Side-chain changes in a minibinder against HypA

The starting design was an 84-residue minibinder modelled against the hydrogenase maturation nickel metallochaperone HypA from Actinomycetes. Its first strand paired with a target strand, and its first helix lay across a neighbouring loop. All structures were computed, and every verdict on binding came from a prediction rather than a measurement.

Target sequence: MTEHHRTAHPAPHVDGNALAGPLAELFAFDVTDAVARCGSCGTADVVARAMVYRSAVGTVVRCPACDDVLATLVESDDRIWFSMRGMSAIEVRRR

Starting design: SPSRLAKIVSKLFYIAASLPLQILSIEIFADKKGRRYVRVTFESPSGTVVSIVLDKNGEVVKAEGSGDEEEARRLIRRIIRRLQ

Binder residues 24, 26 and 28 formed backbone hydrogen bonds along the target's I80 to R85 stretch. The helix covered a hydrophobic patch around target L26, F27 and F29, while binder E27 and R36 formed salt bridges with target R79 and E25, respectively. Mutations below always refer to the binder, and each variant was compared with the baseline, the best design up to that point.

The first variant combined A6->S, at a helix position against target F27 and A28, with I26->N, at a strand position against target F27. It seemed from the prediction to bind far less strongly than the baseline. N26 kept the backbone bond to target F82, but binder I23 lost contact with target M84. Placing polar groups against a hydrophobic patch was probably costly, although neither mutation was tested alone.

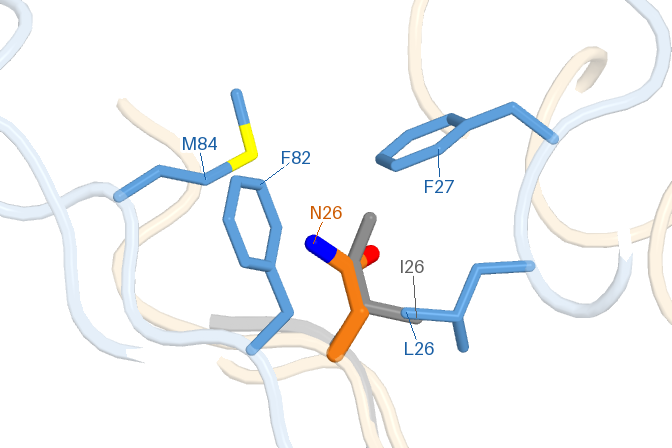
I26->N near target L26, F27, F82 and M84, with the old side chain gray, the new one orange and target residues blue. The close-ups each come from a single predicted structure, whose polar contacts are dashed; the description keeps to bonds found in a majority of the models.

F13->D replaced a helix residue nestled among target F27, F29, M84, I90 and V92, and Q22->F removed a side chain that hydrogen-bonded to the backbone of target R85 and M87. The mutations severely compromised predicted affinity. D13 only grazed target F29, and F22 scarcely reached target S88. Both lost hydrophobic packing and lost hydrogen bonding could have contributed.

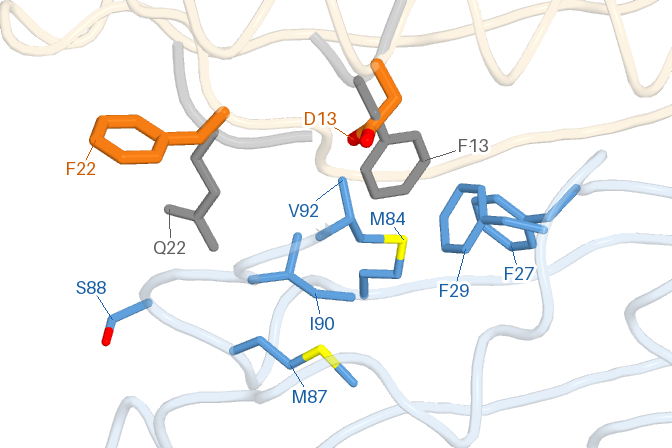
F13->D and Q22->F with target F27, F29, M84, M87, S88, I90 and V92.

Y14->Q altered a helix residue that packed against and hydrogen-bonded to target R94, while F29->K altered a strand residue at the fringe of target D78 and R79. Predicted binding was about equal to that of the baseline. Q14 made no lasting contact and K29 remained peripheral, suggesting that both aromatic rings were dispensable.

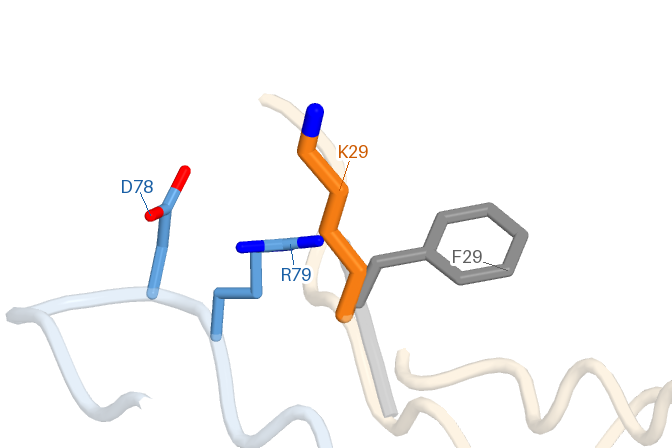
F29->K beside target D78 and R79.

I26->V and I28->K changed strand residues resting on target F27 and L26, respectively. Following these mutations, the binder was expected to bind about as tightly as the baseline. Both positions kept their backbone bonds, and V26 touched target L26 and F27. K28 still lay against target L26, presumably through its aliphatic stem, and added a salt bridge to target E25 without a net benefit.

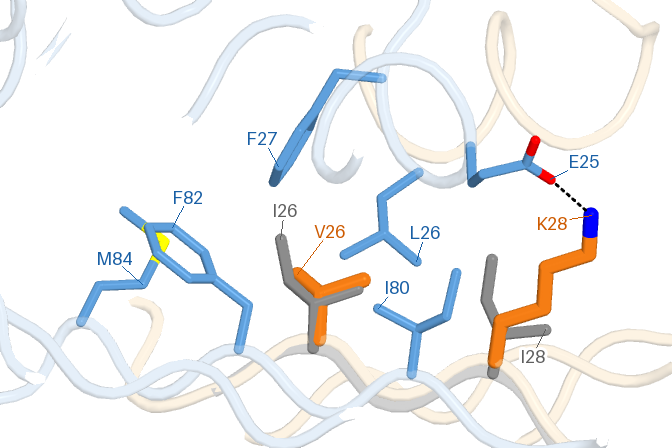
I26->V and I28->K with target E25, L26, F27, I80, F82 and M84.

I28->M, at the contact with target L26, was paired with A30->E, at a strand position that hardly reached target D78. The modelled variant seemed to bind about as strongly as the baseline. M28 preserved the isoleucine's contacts, as might be expected of another hydrophobic residue, and E30 gained packing and a backbone bond with target D78. The starting design remained the baseline.

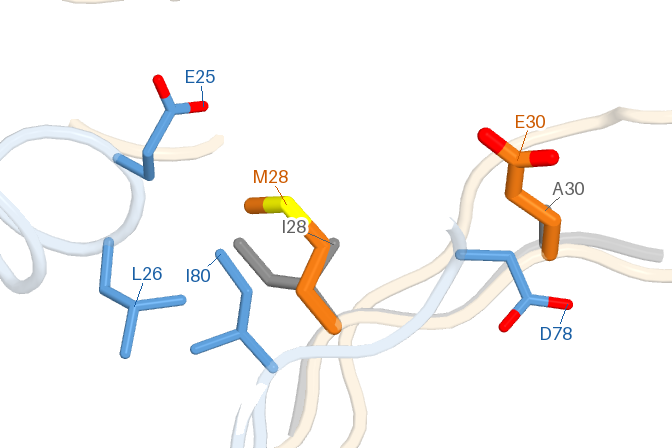
I28->M and A30->E with target E25, L26, D78 and I80.

S10->N changed a helix residue that hydrogen-bonded to the backbone of target A28 and touched target F29, and I23->S shortened a strand residue against target M84. The mutations sharply reduced predicted affinity. No reliable binding mode emerged, so the new contacts could not be assessed. Asparagine may have fitted the loop poorly, or serine may have removed needed hydrophobic bulk.

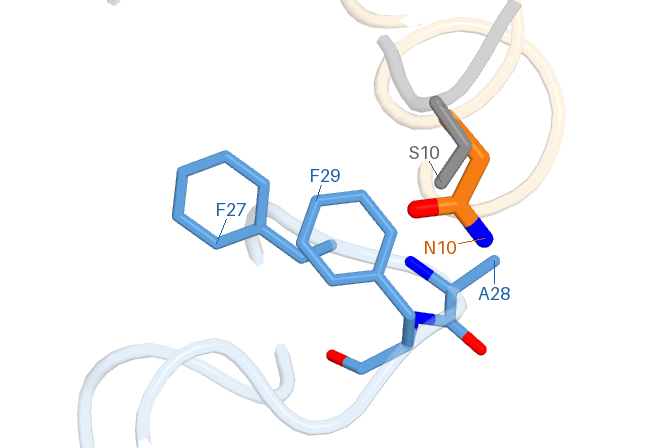
S10->N, overlaid on the baseline pose, with target F27, A28 and F29.

S10->W, at the same contact with target A28 and F29, came with L24->Q, at a strand residue that lay against target R85 and made backbone bonds to target M84 and R85. Computed binding was weaker than that of the baseline. W10 reached target V92 but gave up the hydrogen bond to target A28, and the backbone bond from position 24 to target R85 disappeared. The added bulk apparently did not compensate.

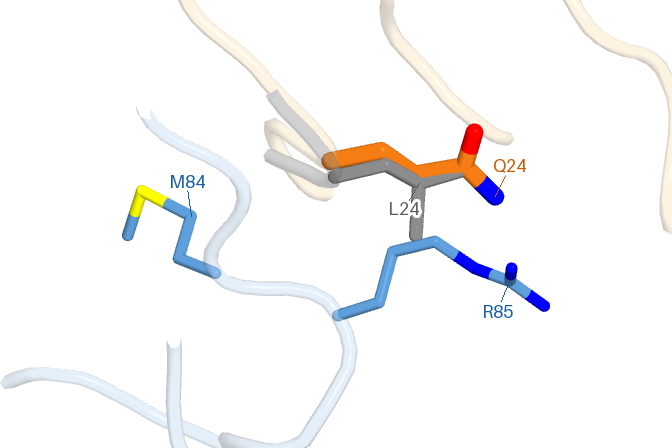
L24->Q beside target M84 and R85.

E27->K reversed the charge of a strand residue that lay on target W81 and formed a salt bridge with target R79, while I28->M again altered the contact with target L26. With these mutations, the binder was expected to bind far less tightly, and it could not be placed with confidence. Since M28 had been tolerated earlier, repulsion between K27 and target R79 was the likelier cause.

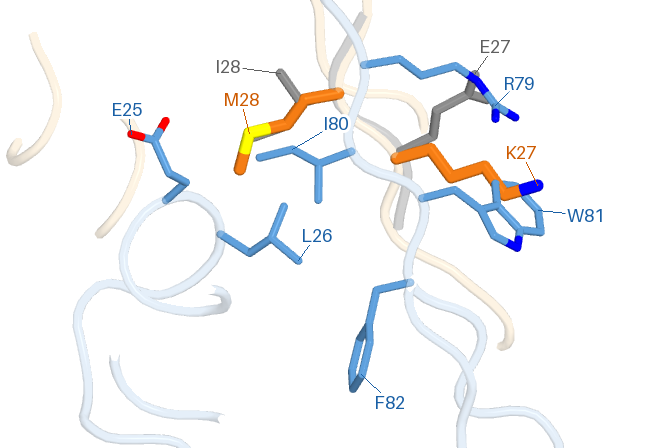
E27->K and I28->M, overlaid on the baseline pose, with target E25, L26, R79, I80, W81 and F82.

I28->E and A30->E placed acids at the positions next to target L26 and D78, respectively. The prediction indicated much weaker binding than the baseline and offered no dependable pose. E30 had been tolerated alongside M28, which implicated E28. Its carboxylate would have suited neither the hydrophobic target L26 nor target E25, the acid with which lysine had paired.

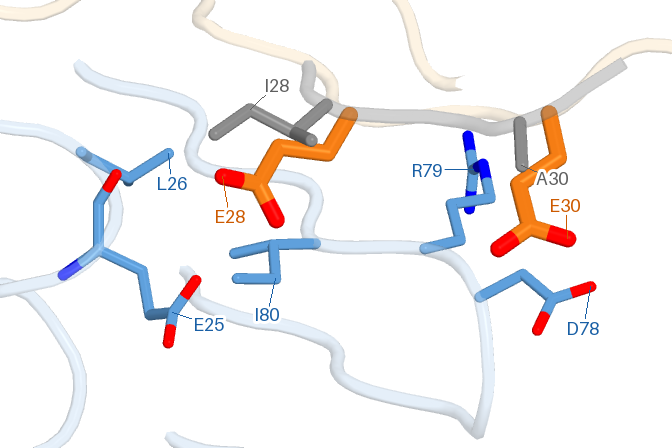
I28->E and A30->E, overlaid on the baseline pose, with target E25, L26, D78, R79 and I80.

P2->I changed a loop residue touching target A28, and L24->M changed the residue against target R85. The mutations lowered predicted affinity. I2 touched target E25 instead, and binder S10 lost its packing on target F29. Like glutamine, M24 lacked the backbone bond to target R85, hinting that hydrophobicity alone did not maintain this end of the strand pairing.

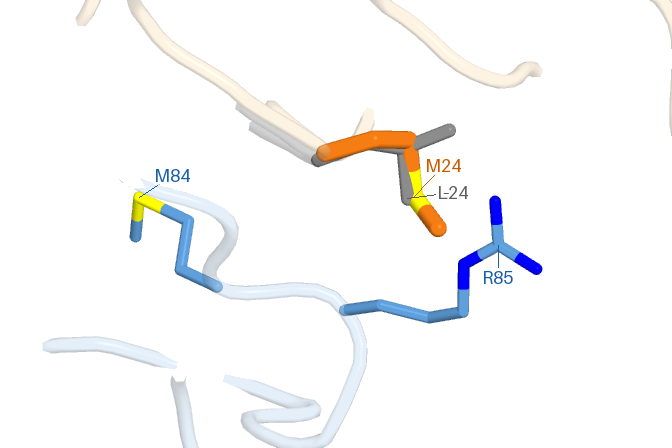
L24->M beside target M84 and R85.

Q22->R, at the hydrogen bonds to target R85 and M87, was combined with I26->V, against target F27. Predicted binding was stronger than that of the baseline. R22 retained those bonds and also packed against target S88, while V26 kept the isoleucine's contacts. Valine had earlier appeared in a neutral variant, so the longer hydrogen-bond donor at 22 was the more plausible source, although it was not isolated. Both mutations entered the baseline.

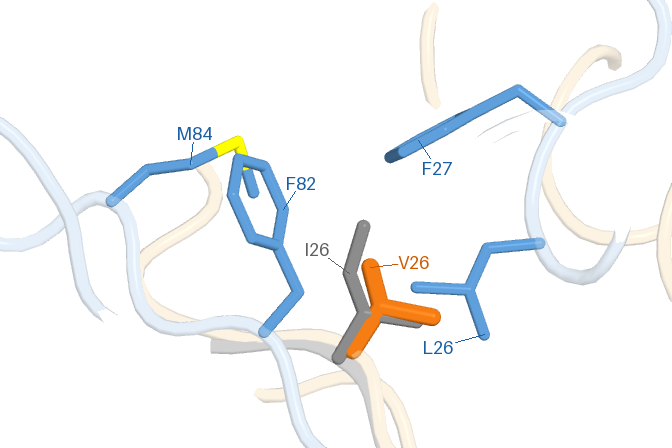
I26->V with target L26, F27, F82 and M84.

F13->L trimmed the residue then touching target F27, F29, M84 and I90, and I23->V trimmed another against target M84. The resulting binder was expected to bind about as tightly as the new baseline. L13 contacted only target F27 and F29, and V23 still reached target M84. Smaller hydrophobic side chains apparently sufficed, but the pair was not carried forward.

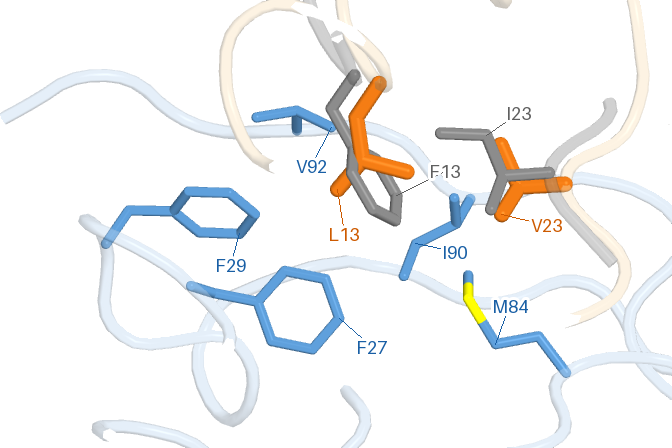
F13->L and I23->V with target F27, F29, M84, I90 and V92.

L24->I altered the residue against target R85, and E27->R replaced the salt-bridge partner of target R79. In the model, this variant seemed to bind far less strongly than the baseline. R27 still lay on target W81 but brought a positive charge close to target R79, probably repelling it. I24 also lost the backbone bond to target R85, so both mutations may have contributed.

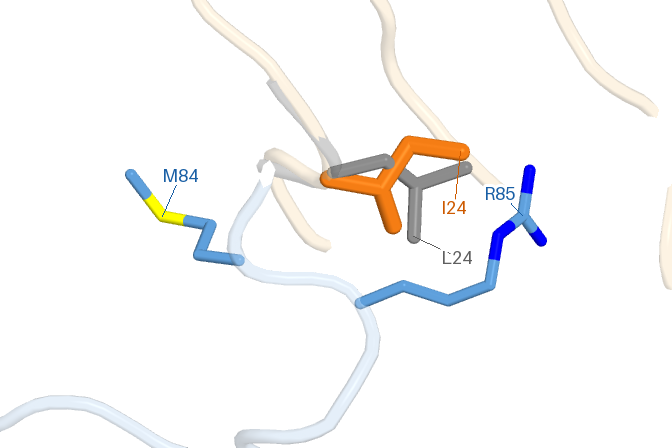
L24->I beside target M84 and R85.

V26->Y enlarged the residue against target F27, and F29->Y added a hydroxyl at the margin of target D78 and R79. The mutations greatly weakened predicted affinity. Y29 stayed peripheral, whereas Y26 spread across target L26, F27 and M84. Binder F13 lost target F27 and M84, and binder I23 also lost target M84, suggesting that the ring at 26 crowded out its neighbours.

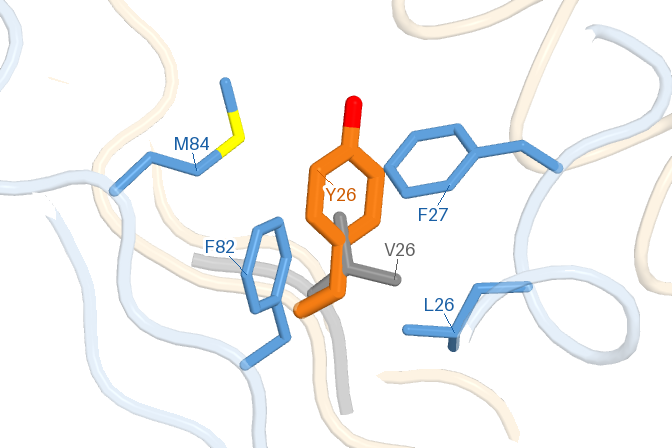
V26->Y with target L26, F27, F82 and M84.

A6->I enlarged the helix residue facing target F27, while E27->D shortened the acid against target R79 and W81. Computed binding was far poorer than that of the baseline, and the complex had no trustworthy pose. Isoleucine may have been too bulky beneath the helix, or aspartate too short to reach its partners. The variant did not distinguish these explanations.

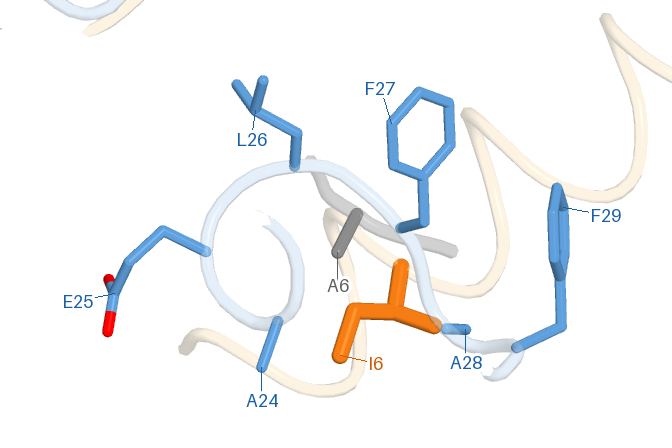
A6->I, overlaid on the baseline pose, with target A24, E25, L26, F27, A28 and F29.

S10->T added a methyl group to the residue hydrogen-bonded to target A28, and F13->L again trimmed the contact with target F27, F29, M84 and I90. Following these mutations, the binder was predicted to bind more tightly. T10 kept the hydrogen bond and packed on both target A28 and F29, while L13 rested on target F27 and F29. As leucine had previously been neutral alongside V23, the threonine probably helped, perhaps in concert with it. Both mutations joined the baseline.

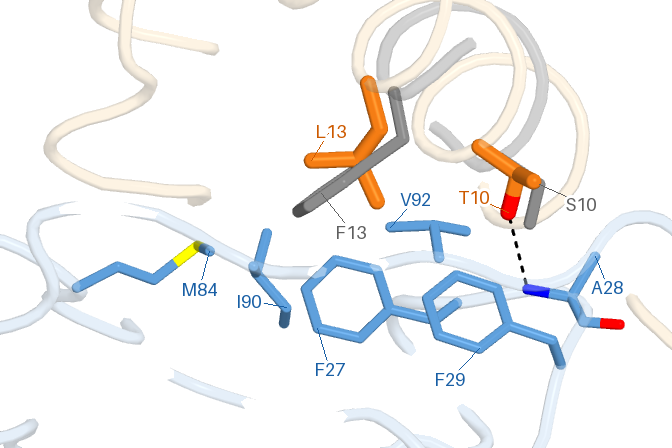
S10->T and F13->L with target F27, A28, F29, M84, I90 and V92.

L24->T and I28->E changed the strand residues against target R85 and L26, respectively. The prediction pointed to much weaker binding than the baseline, with no credible arrangement of the complex. This matched the earlier result with E28 and its presumed mismatch with target E25 and L26, although losing L24 may have added to the effect.

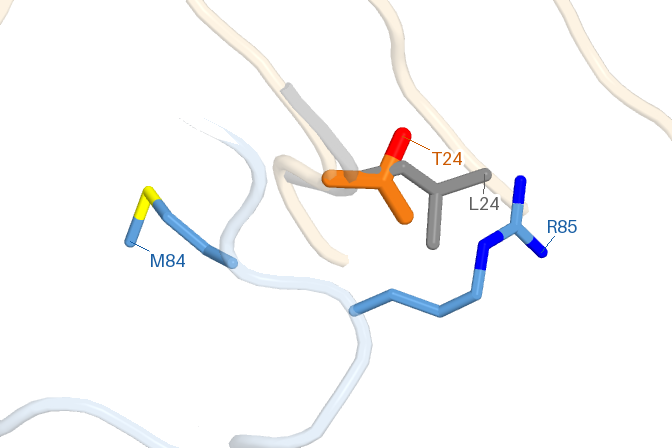
L24->T, overlaid on the baseline pose, with target M84 and R85.

The best design carried S10->T, F13->L, Q22->R and I26->V. It had a confidently modelled interface and was predicted to bind far better than the starting design.

Final design: SPSRLAKIVTKLLYIAASLPLRILSVEIFADKKGRRYVRVTFESPSGTVVSIVLDKNGEVVKAEGSGDEEEARRLIRRIIRRLQ

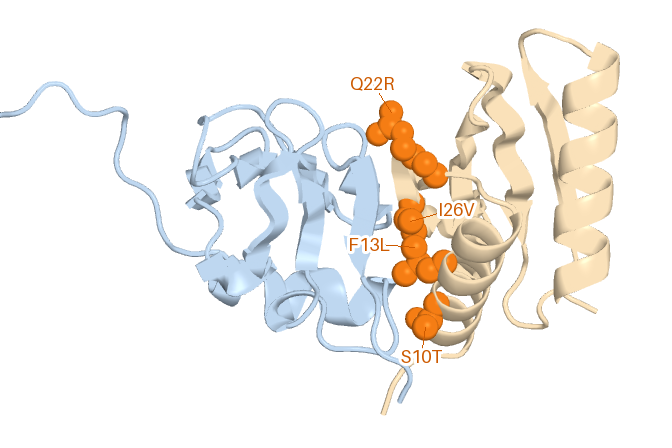
The whole final complex, with the target pale blue, the binder pale orange and side chains that differ from the start as orange spheres.

Overall, the predictions favored a binder strand paired with the target's I80 to R85 stretch and a helix covering target L26, F27 and F29. On the helix, they favored alanine at 6, a small hydroxyl-bearing residue at 10 to bond with target A28, and leucine or phenylalanine at 13. On the strand, they favored a long hydrogen-bond donor such as arginine at 22, isoleucine or valine at 23 and 26, leucine at 24, and glutamate at 27 opposite target R79. Position 28 accepted isoleucine, methionine or lysine, while 14, 29 and 30 appeared permissive.

Because mutations came in pairs, the features to avoid were inferred. The best supported were a positive charge at binder position 27, an acid at 28 and replacement of L24. Polar residues at 13, 23 or 26 and large rings at 10, 22 or 26 also accompanied weaker predicted binding.